Client: The target is an SRPBCC family protein from Actinomycetes: MFLPRPLIRLAVGAAAGYLLAVRPWHLRWGATDSEVHEDLPGDDIVPLPQLQATRAVTVNAPPAAVWPWVVWLTGHPRPGARPGTAGPTPPDPAQPPRDLKAGDVMDGGGYVVERVEAPYSLVLADRGADATTSCSVVLRDTGGGTRLILRTRTRGEPTVRGAAHVAMMDVGDFVAMRRQLLTIKARAESAG
The starting minibinder is: SYAVAQAMLSILAATVKKVPKKAAEEAVDVFEEKWPMFIPDDDEEALKLVKKKLKELKEYVKNN

Consultant: Every structure and binding effect discussed here is computed rather than measured.

Client: Does a binder mutant with isoleucine in place of Ala27 and methionine in place of Pro36 favour or disfavour binding?

Consultant: It is predicted to favour binding, and becomes the working design. Both positions are in the binder's second helix. Ala27 only grazes the target's Val160, while the larger isoleucine rests against Val160 and Ala164, plausibly burying more nonpolar surface. Met36 loses the proline's backbone hydrogen bond to target Gly80, though binder Asp41 gains contact with target Arg82. Neither substitution can be credited alone.

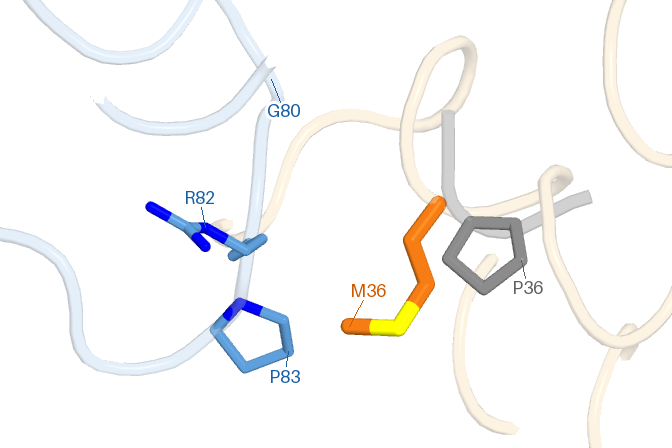
Methionine in place of Pro36 near target Gly80, Arg82 and Pro83, with the old side chain gray, the new one orange and target residues blue. The close-ups each come from a single predicted structure, whose polar contacts are dashed; a bond that most other predictions lack is treated as absent in the text.

Client: Does the mutant with leucine in place of Phe38 retain less affinity than the working design?

Consultant: Yes, far less is predicted, so Phe38 stays. Its ring, at the end of the second helix, lies across the target's Met168, Met169, Gly172 and Asp173. Leucine misses Met169, and binder Ile11 loses touch with target Val171. A broad, flat ring probably fills the space over Gly172 better than a smaller, branched chain.

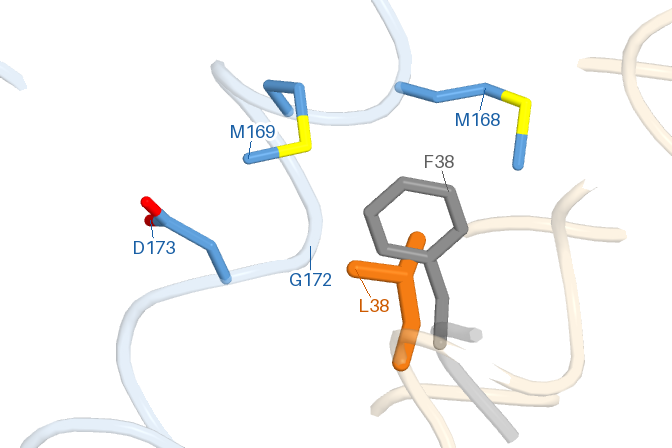
Leucine in place of Phe38, with target Met168, Met169, Gly172 and Asp173.

Client: What would you expect glycine in place of Phe38 to do to binding?

Consultant: Probably weaken it greatly, and the mutant is set aside. The prediction no longer places the binder reliably. Glycine has no side chain to cover the target patch around Met169, and may also loosen the helix end.

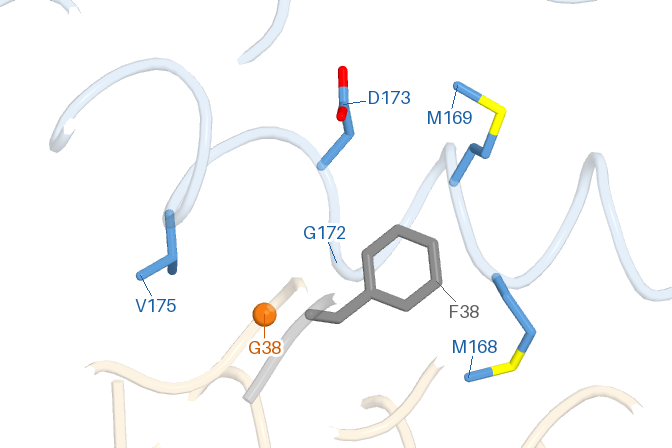
Glycine in place of Phe38, with target Met168, Met169, Gly172, Asp173 and Val175.

Client: Are valine in place of Glu26 and aspartate in place of Glu33 bad news for binding?

Consultant: Yes, very bad news in the prediction, and both are dropped. No dependable binding arrangement emerges. In the working design, Glu26 leans on target Val160 and Glu33 forms a salt bridge with target Arg161. The shorter aspartate may not reach, and both replacements suit a helix less well than glutamate, but their effects cannot be separated.

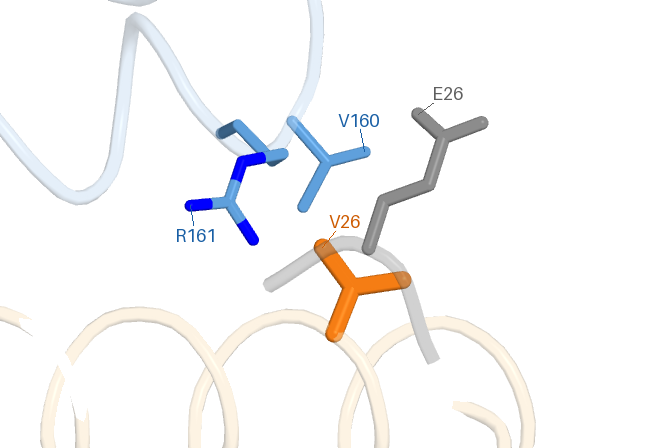
Valine in place of Glu26, with target Val160 and Arg161.

Client: Is the mutant with leucine in place of Ala23 and asparagine in place of Pro40 a stronger binder?

Consultant: No, it is predicted to be far weaker, with its position on the target uncertain, so neither is kept. Ala23, in the second helix, sits against target Val160, where leucine might be too bulky. Pro40, in the following loop, brushes target Gly80 and Arg179 and may stiffen that loop. Either substitution could be responsible.

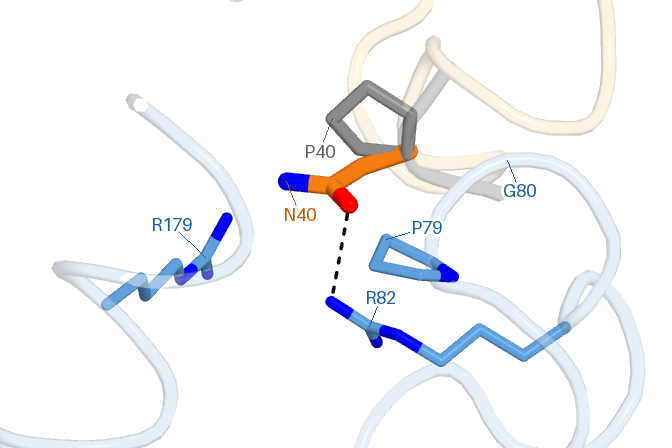
Asparagine in place of Pro40, with target Pro79, Gly80, Arg82 and Arg179.

Client: Does aspartate in place of Pro40 favour or disfavour binding?

Consultant: It is predicted to do neither, so Pro40 remains. Asp40 forms a salt bridge with target Arg179, but binder Asp42 loses its own bridge to that arginine, and binder Asp41 leaves target Arg82. This looks like an exchange with no net gain. Since the proline is replaceable, suspicion for the previous mutant leans towards Leu23, without proof.

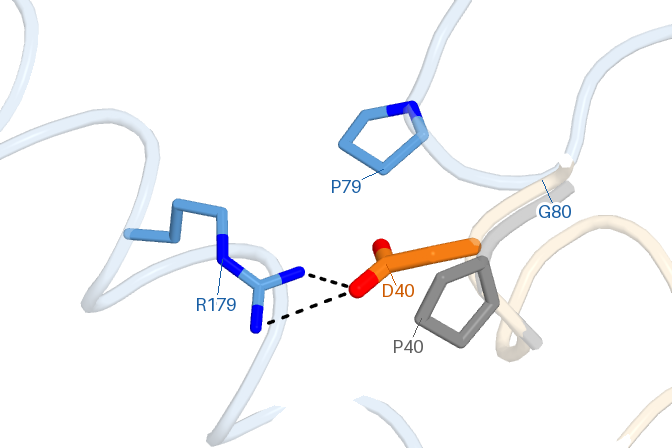
Aspartate in place of Pro40, with target Pro79, Gly80 and Arg179.

Client: Does the mutant with proline in place of Glu26 and methionine in place of Phe38 retain less affinity?

Consultant: Yes, much less is expected, and both are discarded. The complex cannot be modelled with confidence. Proline lacks the backbone hydrogen-bond donor a helix uses and may distort the stretch facing target Val160. Flexible methionine may also be a poor stand-in for the ring beside target Met169.

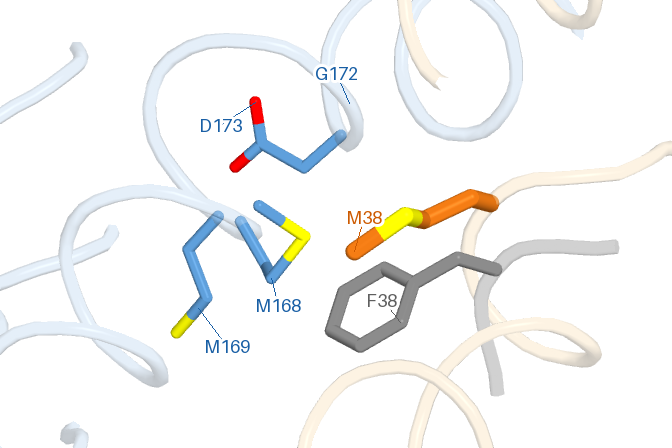
Methionine in place of Phe38, with target Met168, Met169, Gly172 and Asp173.

Client: What should tryptophan in place of Glu33 do to the strength of binding?

Consultant: Probably weaken it severely, so Glu33 stays. The modelled binder has no settled position. Glu33 lies near the target's like-charged Asp130, but also pairs with its Arg161. Tryptophan removes both the repulsion and the salt bridge, and I infer that the lost pairing, the added bulk, or both outweigh any relief.

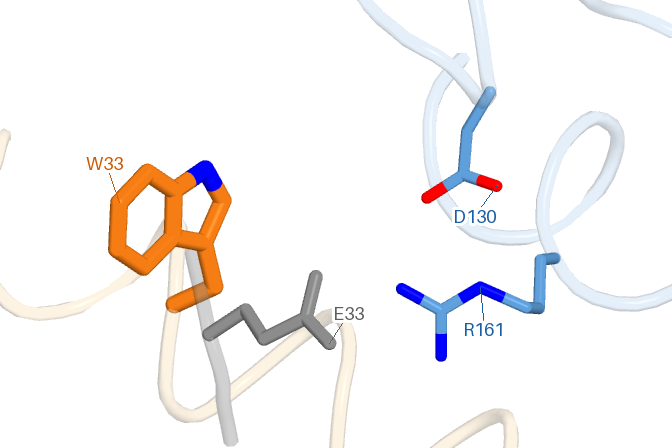
Tryptophan in place of Glu33, with target Asp130 and Arg161.

Client: Are leucine in place of Glu26 and isoleucine in place of Lys34 bad news for binding?

Consultant: Yes, the predicted loss is large, with no trustworthy arrangement, and neither is kept. Lys34, in the second helix, makes a salt bridge with target Asp130, hydrogen-bonds to His165, and lies along His165 and Met168. Isoleucine cannot supply those polar interactions. That is a plausible cause, although the change beside target Val160 may contribute.

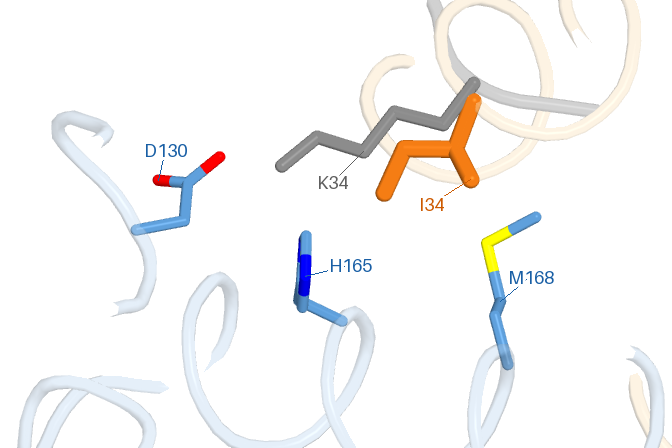
Isoleucine in place of Lys34, laid onto the earlier design's pose, with target Asp130, His165 and Met168.

Client: Is the mutant with leucine in place of Ile27 a stronger binder?

Consultant: No, it is predicted to be much weaker, so Ile27 stays. Leucine keeps contact with target Val160 but misses Ala164. Binder Ala23 also slips off Val160, binder Ile11 leaves target Val171, and binder Lys34 nears the like-charged target Arg161. The side chains are equal in size, so their different branching may alter how the binder seats.

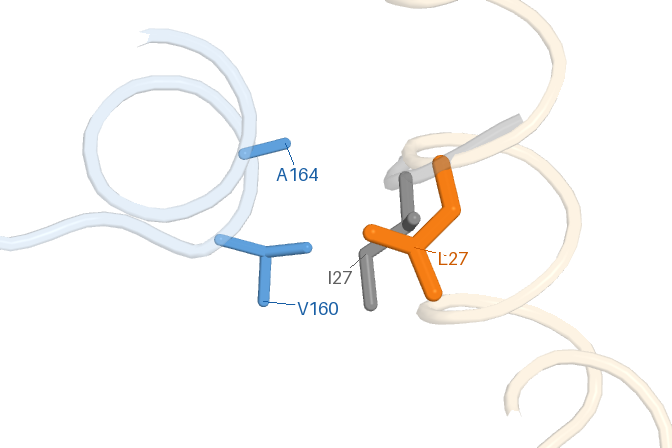
Leucine in place of Ile27, with target Val160 and Ala164.

Client: Does leucine in place of Val4 favour or disfavour binding?

Consultant: It favours binding in the prediction, and this mutant becomes the working design. Val4, in the binder's first helix, touches target Val175. Leucine keeps that contact and extends to Gly172. Glycine leaves room on the target's helix, which the longer nonpolar side chain probably helps fill.

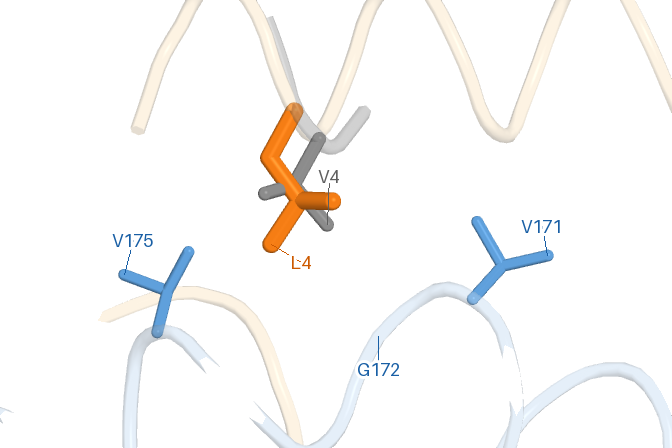
Leucine in place of Val4, with target Val171, Gly172 and Val175.

Client: Does the mutant with leucine in place of Lys18 and isoleucine in place of Leu57 retain less affinity?

Consultant: No, predicted affinity is about the same, and neither is adopted. Lys18, in the first helix, has no consistent contact with the target, and its replacement merely skims target Leu3. Position 57, in the third helix, stays clear of the interface either way.

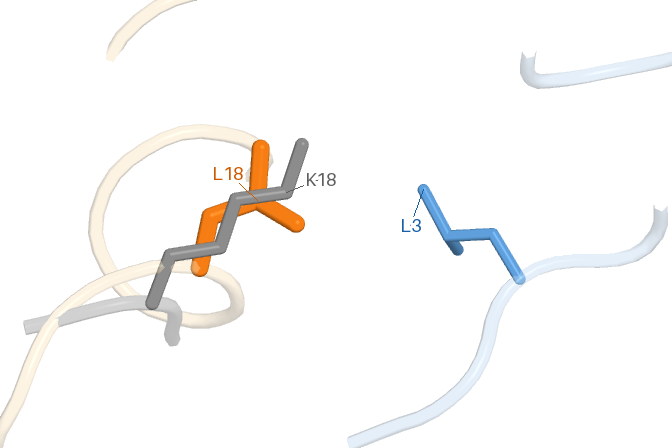
Leucine in place of Lys18, with target Leu3.

Client: What do you expect from leucine in place of Ile11 and lysine in place of Glu59?

Consultant: Probably no change in binding, so the working design stands. Either nonpolar side chain at position 11, in the first helix, meets target Val171, suggesting some tolerance of shape there. The charge reversal at position 59, in the third helix, involves no lasting target contact.

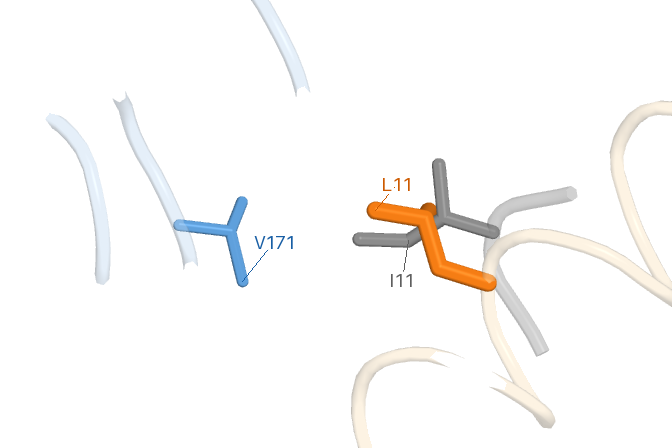
Leucine in place of Ile11, with target Val171.

Client: Are methionine in place of Phe31 and methionine in place of Ile39 bad news for binding?

Consultant: Yes, they are predicted to be very damaging, and both are dropped. Met31, in the second helix, still touches target Met168, as the phenylalanine does. Met39, in the loop, loses faint contacts with target Pro79 and Gly80, and binder Lys34 approaches target Arg161. These small shifts hardly explain so large a loss, though the ring may help brace the binder.

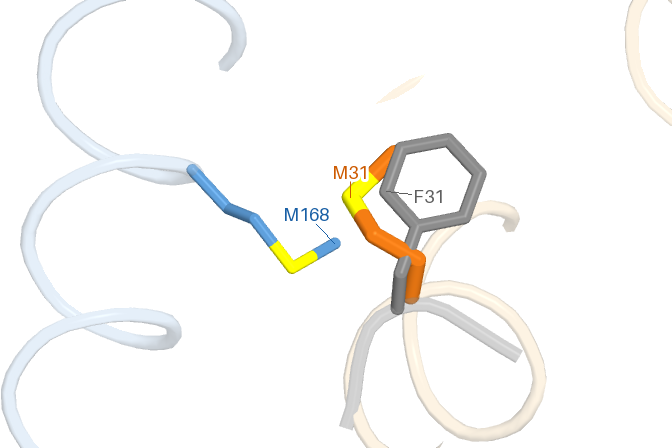
Methionine in place of Phe31, with target Met168.

Client: Is the mutant with arginine in place of Lys17 a stronger binder?

Consultant: No, it is modelled as about equivalent, and Lys17 is retained. The positive charge is conserved, and neither side chain engages the target from this spot in the first helix.

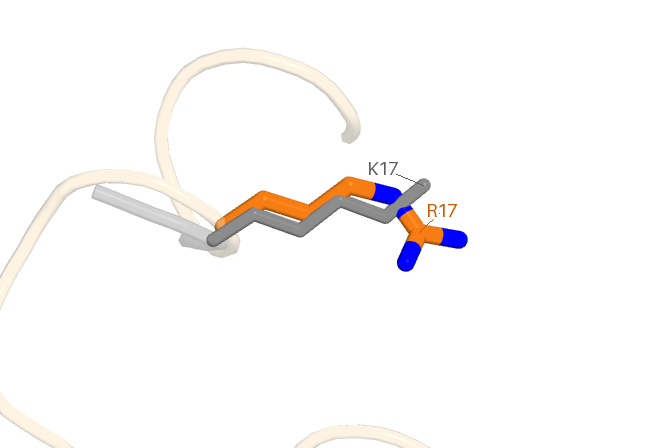
Arginine in place of Lys17, with no target residue close enough to be drawn.

Client: Do leucine in place of Ile27 and glutamate in place of Asp29 favour or disfavour binding?

Consultant: They are predicted to disfavour it, and neither is kept. Asp29, in the second helix, hardly reaches target Arg161, whereas the longer glutamate forms a salt bridge with it. Both Ile27 and Leu27 touch only target Val160 here, so the contacts do not explain the decline. Leu27 is the likelier cause, given its earlier result alone.

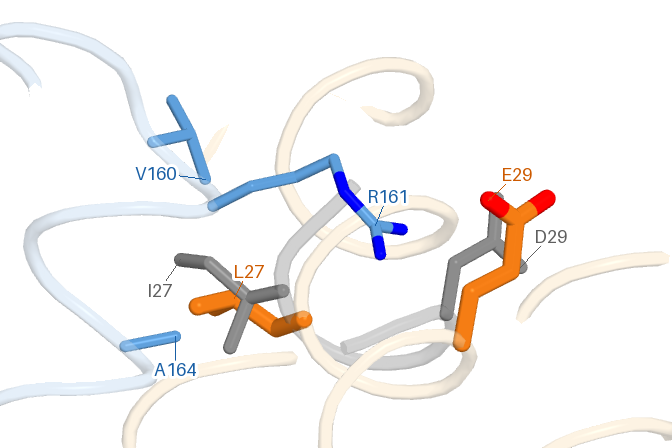
Leucine in place of Ile27 and glutamate in place of Asp29, with target Val160, Arg161 and Ala164.

Client: Does the mutant with methionine in place of Glu26 and tyrosine in place of Glu44 retain less affinity?

Consultant: Yes, far less is predicted, with no reliable placement, so both are discarded. Glu26 rests on target Val160, while Glu44, in the third helix, makes no regular target contact. That points towards position 26, but Glu26 is never replaced alone, so its importance remains an inference.

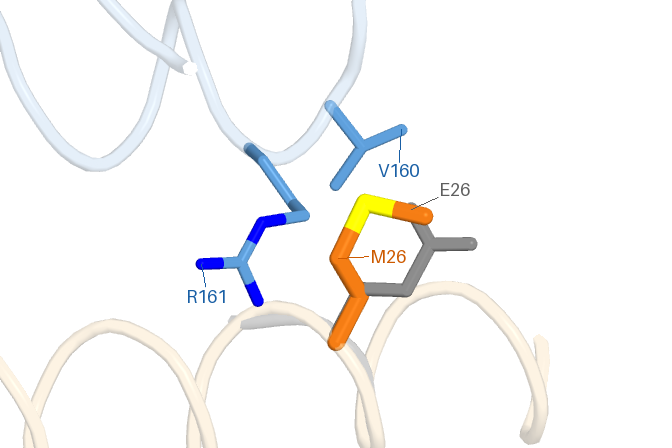
Methionine in place of Glu26, laid onto the earlier design's pose, with target Val160 and Arg161.

Client: Which design comes out best overall?

Consultant: The one carrying Leu4, Ile27 and Met36, predicted to bind far better than the start, with a confidently modelled interface. In this model, Met36 lies against target Gly80 and Arg82. The sequence is: SYALAQAMLSILAATVKKVPKKAAEEIVDVFEEKWMMFIPDDDEEALKLVKKKLKELKEYVKNN

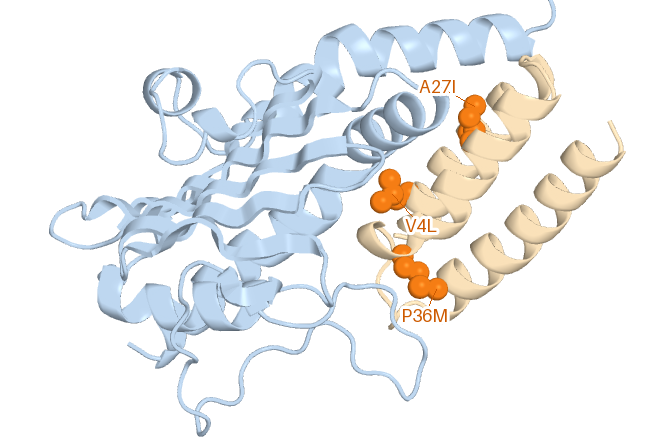
The final complex, with the target pale blue, the binder pale orange and side chains that differ from the start as orange spheres.

Client: What does this target want from a binder?

Consultant: The predictions favour well-fitted nonpolar side chains along the target's helical surface from Val160 to Val175. On the binder, that means phenylalanine at 38 over target Met169 and Gly172, leucine at 4 beside Gly172 and Val175, and isoleucine at 27 against Val160. Binder Met8 and Phe31 cover target Met168, binder Val30 meets Arg161 and Ala164, and isoleucine or leucine at 11 suits Val171.

They also favour keeping the binder's Glu33 paired with target Arg161 and its Lys34 with Asp130 and His165. Ala23, Glu26, Phe31 and Lys34 are safest unchanged, though that evidence comes from paired substitutions.

Avoid shrinking Phe38, putting leucine at 27 or placing a bulky ring at 33. An added salt bridge need not improve predicted binding, and the substitutions tried at the margins bring no evident gain.